The nanobody covered a surface of the bacterial copper chaperone CopZ made of two helices and their neighbouring loops, with lysines on one side, acidic residues on the other and small side chains between.

Target sequence: MAVATIEVQGMTCQGCVKSVTKALQAVDGVTSTDVSLEKNQATVTYEEGKTTVSDLKLAIEDAGYDVA

Starting nanobody: QVQLVESGGGLVQAGGSLRLSCAASGFKRKKVNYYWYRQAPGKEREWVAAIFAFDGRTEYADSVKGRFTISRDNAKNTVYLQMNSLKPEDTAVYYCYVYRRGDYWGQGTQVTVSA

Predicted starting complex, target first:
């Protein structure tokens, strides 16, 4: 289990938080997510053997948000 | 260059309907979330509706829920706001908005609802 904190730009409302959460939870190997509108970040707990930080960043980009 | 161009505004009687359009061009990324905002005279700009790229989910402000519908046509790069059961308090300039590597606002389209 590893934890990544990813800066996310373009979250303007709680609906954005929900979209980022759904996009991350759809990645195989993600076990928990904490998406903060106030902090502009997503904290993701994941299995290193199933996914990578790069995959998590791509999932966020594919949901229409910018990763820093 | 990114452009958002709204159209479809006008004068309508209370209880009537209008459909707004937002034509988008120049985005390099296809996955974009779209928002409608509005600003009444003397008031702050307020969020009205959103459509999300991930799954097409829509959300609405409580004041318009059940009356307004946001939708998109990806082939035309156009977003719509169907406004039904319009009330005088819906009178405002309506703006299309995107955040994707920057803030992008349309020029706005005036909606006036007479009693």
């Amino acid at each position: 289990m590893a934890v990544a904190t990813i800066e996310v730009q373009g979250m303007t409302c709680q609906g954005c938080v929900k979209s980022v959460t759904k996009a991350l939870q759809a990645v195989d190997g993600v076990t928990s997510t904490d998406v903060s509108l106030e902090k502009n970040q997503a904290t993701v707990t994941y299995e290193e053997g199933k996914t990578t930080v790069s995959d998590l960043k791509l999932a966020i980009e594919d949901a229409g948000y910018d990763v820093a | 260059q990114v452009q958002l161009v709204e159209s479809g505004g006008g004068l309508v009687q209370a209880g009537g309907s209008l459909r707004l359009s937002c034509a988008a061009s120049g985005f390099k990324r296809k996955k974009v979330n779209y928002y409608w905002y509005r600003q009444a005279p003397g008031k702050e700009r307020e969020w009205v509706a959103a459509i999300f790229a991930f799954d097409g989910r829509t959300e609405y402000a409580d004041s318009v829920k059940g009356r307004f519908t946001i939708s998109r046509d990806n082939a035309k790069n156009t977003v719509y706001l169907q406004m039904n059961s319009l009330k005088p308090e819906d009178t405002a300039v309506y703006y299309c908005y995107v955040y994707r590597r920057g803030d992008y606002w349309g020029q706005g389209t005036q909606v006036t609802v007479s009693a």

All structures and outcomes here came from prediction rather than measurement, and real binding may differ. Each mutant was built on the best design so far, the incumbent, and compared with it.

## Ala53→Val

We begin in the binder's CDR2, where Ala53 only grazed CopZ's Ala63. With valine there, predicted affinity increased, and this mutant became the incumbent. Val53 rested against Ala63, and the fuller hydrophobic contact probably outweighed a lost hydrogen bond from binder Asn33 to the target's Gly64 backbone.

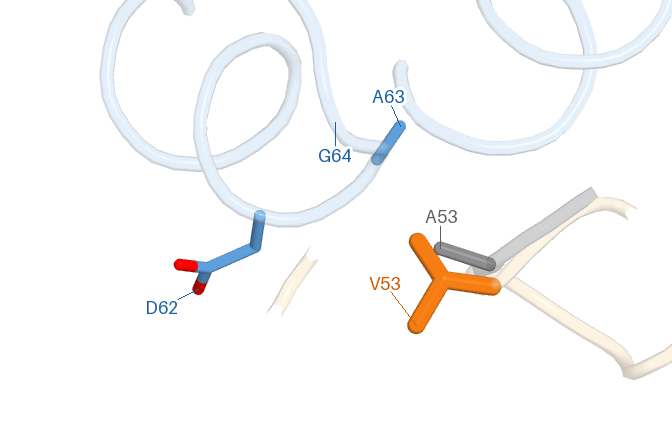
Ala53→Val beside Asp62, Ala63 and Gly64, with the old side chain gray, the new one orange and target residues blue. Only one of the repeated predictions is pictured each time, with dashes for its possible hydrogen bonds; some don't hold up in repeat predictions, and the text doesn't count them.

## Tyr35→Phe + Phe52→Thr

Both original rings lay against CopZ's Cys16, and Phe52 also covered Gly15 and Ser19. Predicted affinity decreased sharply. No reliable binding pose emerged, perhaps because threonine could not cover that shallow patch, although the mutations were not separated.

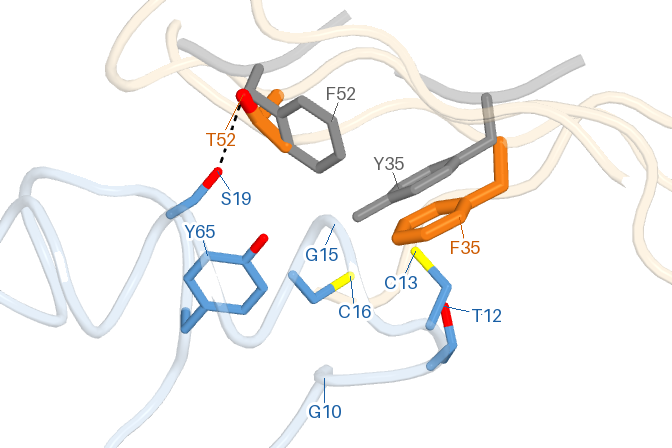
Tyr35→Phe + Phe52→Thr near target Gly15, Cys16 and Ser19.

## Tyr97→Ala + Arg100→Gln

In CDR3, Tyr97 brushed the target's Thr12, while Arg100 formed salt bridges with Glu61 and Asp66 and hydrogen bonds to nearby backbone. The pair was predicted to be damaging. Ala97 had no lasting contact and Gln100 scarcely reached Asp66. Binder Arg29 gained a bridge to Asp66, possibly cushioning the lost charge.

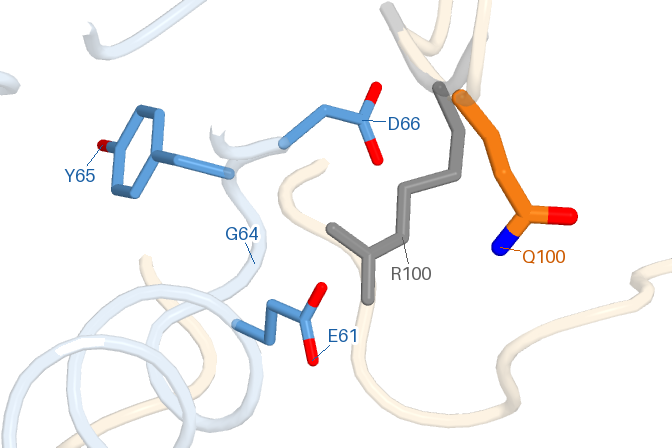
Arg100→Gln with target Glu61, Gly64, Tyr65 and Asp66.

## Arg57→Thr

Arg57 in CDR2 hydrogen-bonded to CopZ's Ser19 and Gly15 backbone, but lay near the like charges of Lys18 and Lys22. Threonine was predicted to be tolerated, without displacing the incumbent. It merely grazed Lys22, while binder Glu59 gained a salt bridge to Lys18. Better electrostatics may have balanced the lost bonds.

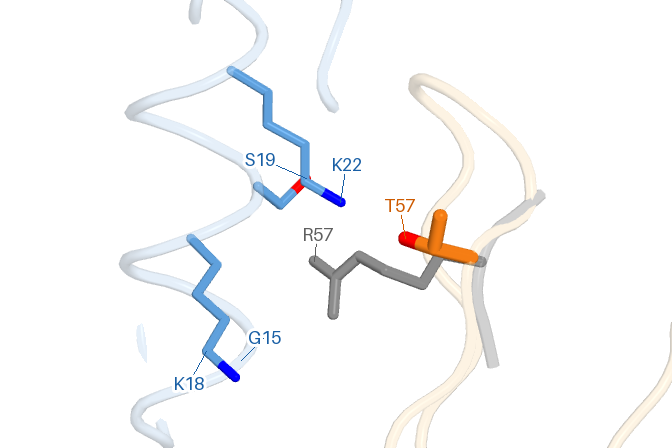
Arg57→Thr with target Gly15, Lys18, Ser19 and Lys22.

## Phe52→Ser + Glu59→Ala

Phe52 covered the target's Gly15, Cys16 and Ser19, and its CDR2 neighbour Glu59 lightly touched Gly15 and Lys18. A large decrease in predicted affinity followed. The complex could not be placed with confidence; losing the ring, the negative charge or both could have been responsible.

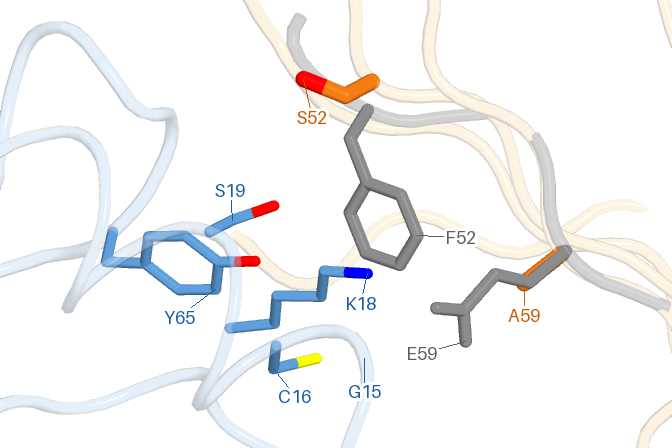
Phe52→Ser + Glu59→Ala, overlaid on the earlier pose near target Gly15, Cys16 and Lys18.

## Tyr34→Ile + Arg57→Leu

Tyr34 in CDR1 had no stable target contact, whereas Arg57 bonded to CopZ's Gly15 and Ser19. This combination was predicted to be severely damaging. Leu57 lay against Lys18 and Ser19 without hydrogen bonds, and binder Lys31, Asn33 and Phe54 lost or changed contacts. Tyr34 may have supported the loops from within.

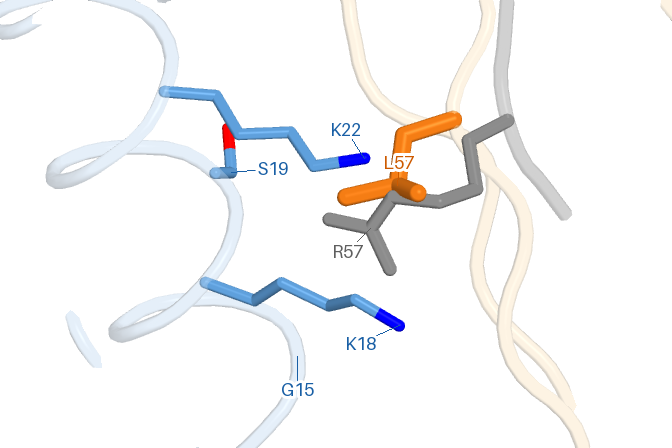
Arg57→Leu with target Gly15, Lys18, Ser19 and Lys22.

## Glu59→Tyr

Glu59, just within reach of the target's Gly15 and Lys18, was now changed alone. Predicted affinity decreased steeply. Tyrosine settled against both residues, while binder Arg57 lost its hold on them. The ring may have crowded the arginine, and its arrival removed a negative charge suited to this lysine-rich patch.

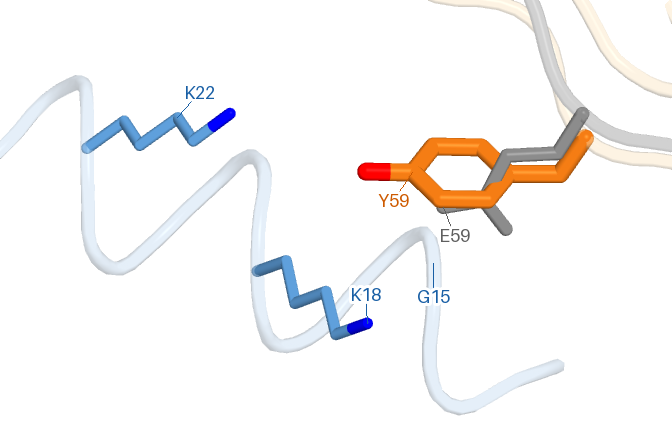
Glu59→Tyr with target Gly15, Lys18 and Lys22.

## Glu59→Asn + Tyr99→Gln

Glu59 skirted CopZ's Gly15 and Lys18, and Tyr99 in CDR3 leaned on Gln9 and Gly10. The mutant's predicted affinity was far lower. Gln99 gained a hydrogen bond to the Gly10 backbone, and Asn59 only brushed Gly15. The contacts explained little, leaving the missing charge as one suspect.

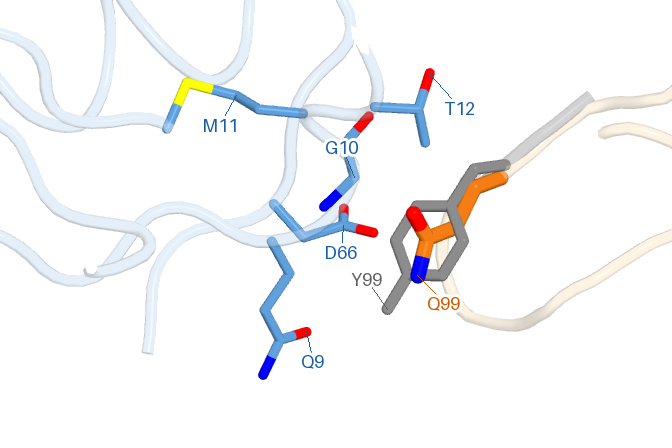
Tyr99→Gln near target Gln9, Gly10 and Thr12.

## Asn33→Leu + Arg100→Lys

Asn33 in CDR1 hydrogen-bonded to the target's Tyr65 and Ala63 backbone, while Arg100 bridged Glu61 and Asp66. Together the mutations were predicted to be highly damaging. No dependable pose remained. Leucine's side chain cannot hydrogen-bond and lysine offers fewer donors than arginine, so either could have contributed.

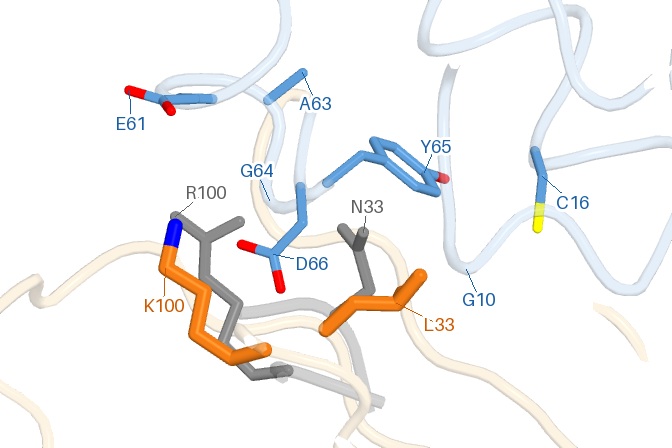
Asn33→Leu + Arg100→Lys near target Glu61, Ala63, Tyr65 and Asp66.

## Arg29→Ser + Tyr35→His

Within CDR1, Arg29 formed a salt bridge with CopZ's Glu61, and Tyr35 rested on Cys16. Predicted affinity increased, and both mutations joined Val53 in the incumbent. Ser29 made no lasting contact, and His35 lightly touched Thr12, Cys13 and Cys16. These looser contacts did not explain the gain.

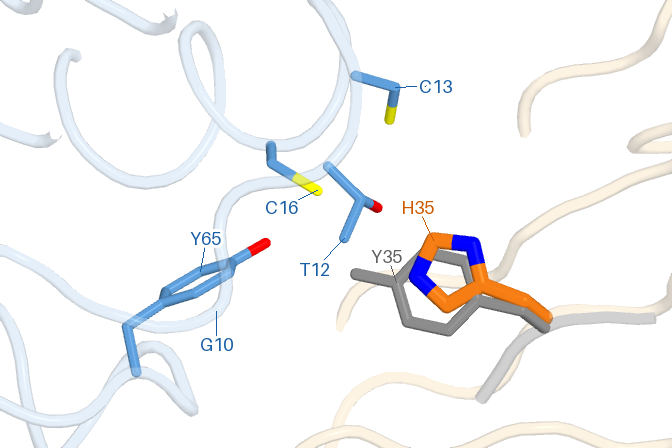
Tyr35→His near target Thr12, Cys13 and Cys16.

## Glu59→Arg

Glu59 still grazed the target's Gly15 and Lys18. Reversing its charge greatly decreased predicted affinity. The binding pose became uncertain, plausibly through repulsion from Lys18, in keeping with the poor showing of every mutant lacking this glutamate.

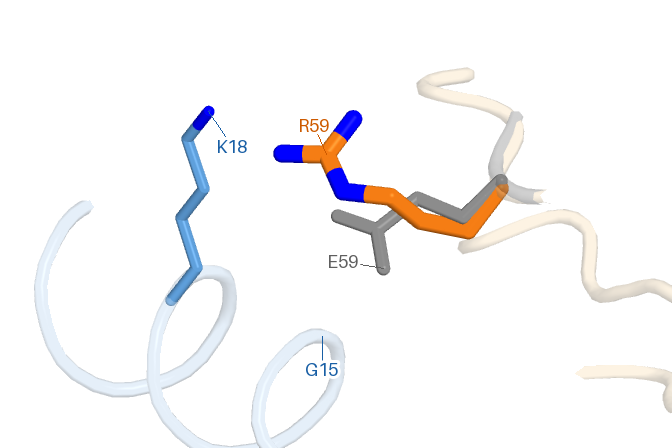
Glu59→Arg, overlaid on the earlier pose beside target Gly15 and Lys18.

## Phe54→Val + Arg100→Lys

Phe54 in CDR2 spanned CopZ's helices at Lys22, Ala23 and Ala63, while Arg100 engaged the acidic patch and its backbone. Predicted affinity decreased substantially. Val54 traded Ala23 for Ser19, and Lys100 kept both salt bridges but lost the backbone bonds. Charge alone may have been insufficient, or the ring may have been missed.

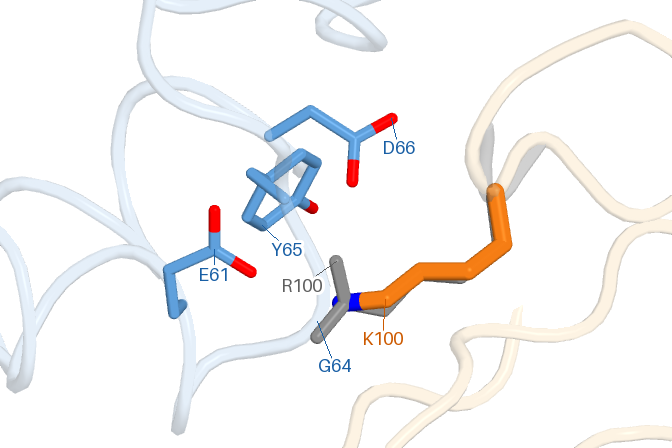
Arg100→Lys with target Glu61, Gly64, Tyr65 and Asp66.

## Phe54→His + Arg57→Lys

Phe54 lay on the target's Lys22, Ala23 and Ala63, and Arg57 bonded to Gly15 and Ser19. Replacing both was predicted to be very damaging. His54 kept the same neighbours, but Lys57 lost those bonds and only brushed Lys22. A polar ring may have suited the alanines poorly, while lysine retained an unhelpful charge.

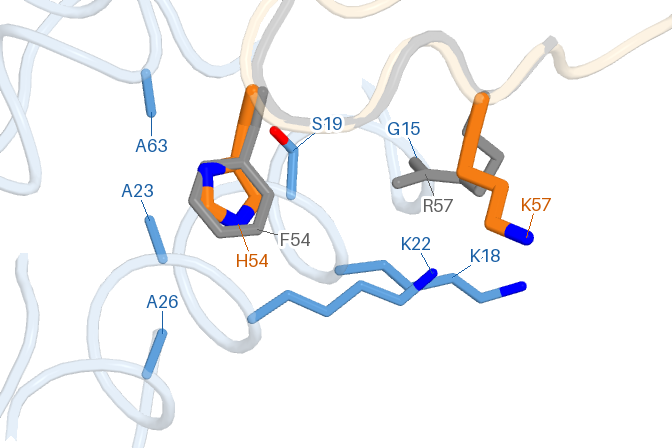
Phe54→His + Arg57→Lys near target Ser19, Lys22, Ala23 and Ala63.

## Val32→Tyr + Arg101→Gly

Val32 in CDR1 had no steady partner; Arg101 in CDR3 formed salt bridges with CopZ's Glu61 and Asp66. Predicted affinity decreased. Tyr32 grazed Gly64, and Gly101 preserved only a main-chain hydrogen bond to Asp66. Binder Arg100 also lost its bridge to Glu61, so weaker charge pairing was a likely cause.

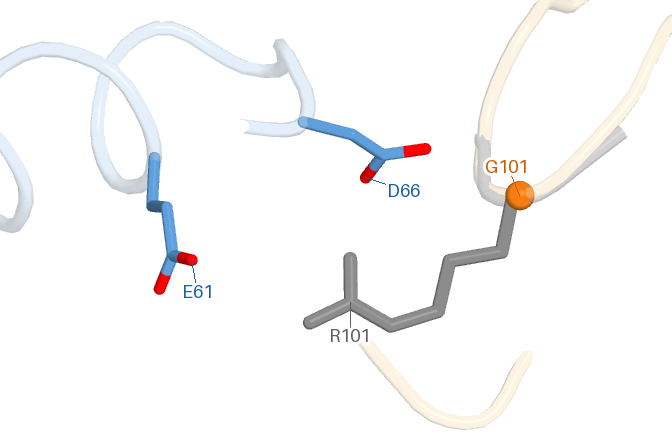
Arg101→Gly with target Glu61 and Asp66.

## Asp55→Tyr

Asp55 in CDR2 formed a salt bridge with the target's Lys22. This single mutation was predicted to be severely damaging. Tyrosine found no stable contact, and binder Phe54 slipped off CopZ's Ala63, suggesting that the bridge also helped position the loop.

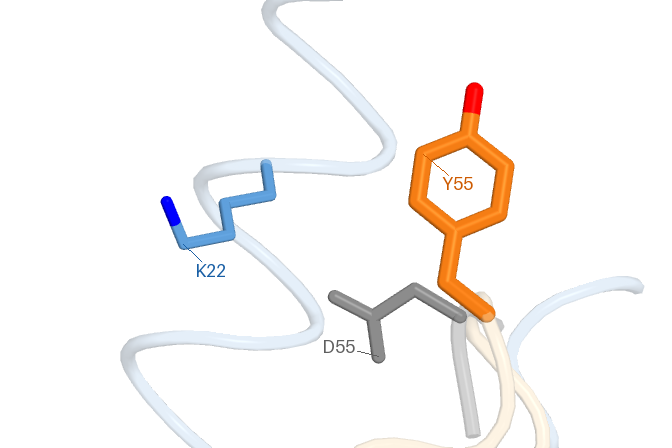
Asp55→Tyr beside target Lys22.

## Arg100→Leu + Arg101→Pro

Both arginines paired with CopZ's Glu61 and Asp66. Without them, predicted affinity decreased sharply. Leu100 had no persistent contact and Pro101 hardly reached Asp66. The lost charges probably mattered, as may proline's inability to donate a main-chain hydrogen bond.

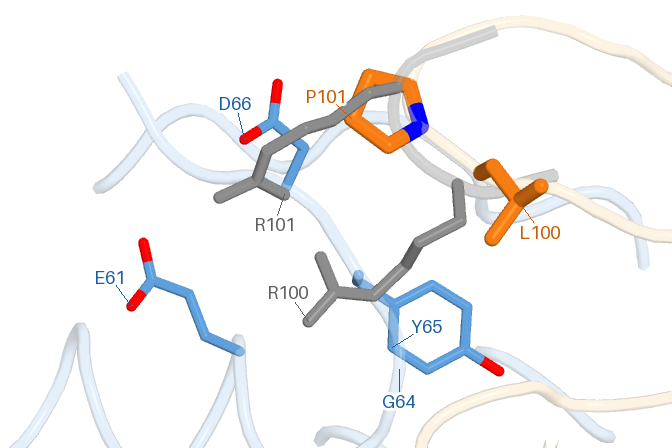
Arg100→Leu + Arg101→Pro with target Glu61, Gly64, Tyr65 and Asp66.

## Phe52→Leu

Phe52 sat over the target's Gly15 and Cys16. Leucine brought a large decrease in predicted affinity. It touched the same residues, but binder Arg57 lost its hydrogen bonds to Gly15 and Ser19. Despite new contacts elsewhere, a branched side chain apparently could not replace the flat ring.

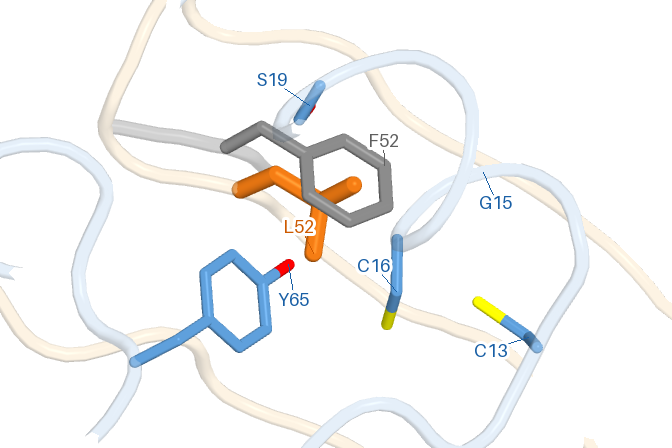
Phe52→Leu near target Gly15, Cys16 and Ser19.

## Arg57→Ser + Tyr99→Ser

Arg57 remained close to CopZ's Lys18 and Lys22, while Tyr99 lay against Gln9 and Gly10, hydrogen-bonding to the former. The pair was predicted to be advantageous and was kept. Ser57 hydrogen-bonded to Lys22 and Ser99 still touched Gly10. Binder Lys31 gained a salt bridge to target Asp62, and binder Tyr97 settled onto target Thr12. Relief of repulsion plausibly helped, but neither serine was tested alone.

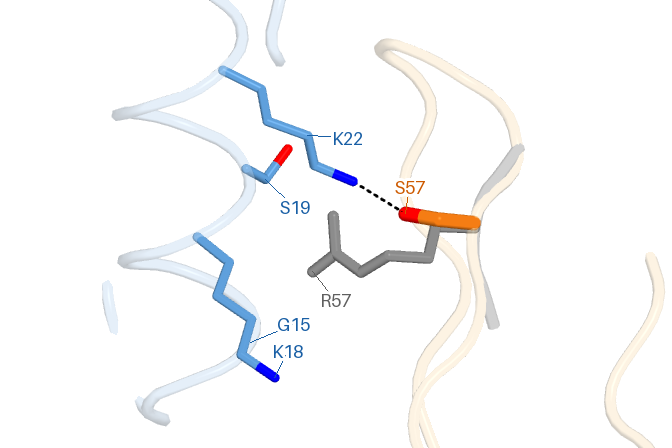
Arg57→Ser with target Gly15, Lys18, Ser19 and Lys22.

## What CopZ asked of a binder

The best design carried Arg29→Ser + Tyr35→His + Ala53→Val + Arg57→Ser + Tyr99→Ser. Its interface was confidently modelled, and its predicted affinity far exceeded the starting nanobody's.

Final sequence: QVQLVESGGGLVQAGGSLRLSCAASGFKSKKVNYHWYRQAPGKEREWVAAIFVFDGSTEYADSVKGRFTISRDNAKNTVYLQMNSLKPEDTAVYYCYVSRRGDYWGQGTQVTVSA

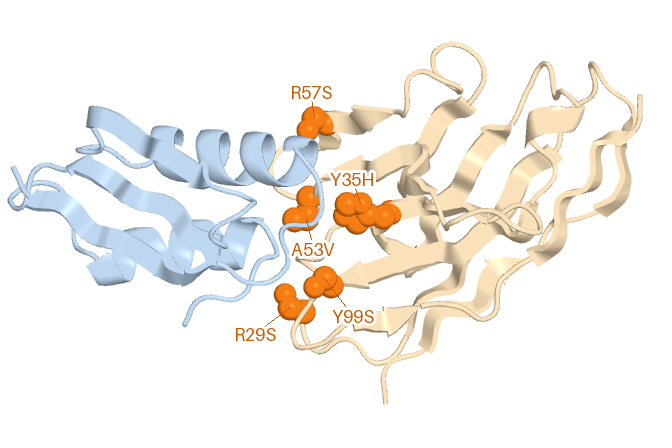
The final complex, with CopZ pale blue, the binder pale orange and mutated side chains as orange spheres.

The predictions favored a hydrophobic centre in CDR2: Phe52's flat ring over CopZ's Gly15 and Cys16, Val53 against Ala63, and probably Phe54 across the helices. Around it they favored complementary charges, with binder Asp55 and Glu59 facing target Lys22 and Lys18, and binder Arg100 and Arg101 at the target's Glu61 and Asp66 patch. Binder Asn33 supplied hydrogen bonds, though it, Phe54 and those arginines were changed only in double mutants.

Small hydroxyl-bearing side chains were accepted at binder position 57, and the tyrosines at 35 and 99 could be replaced in suitable combinations. The predictions argued against removing the ring at 52, giving up either acid opposite the lysines, or replacing the CDR3 arginines.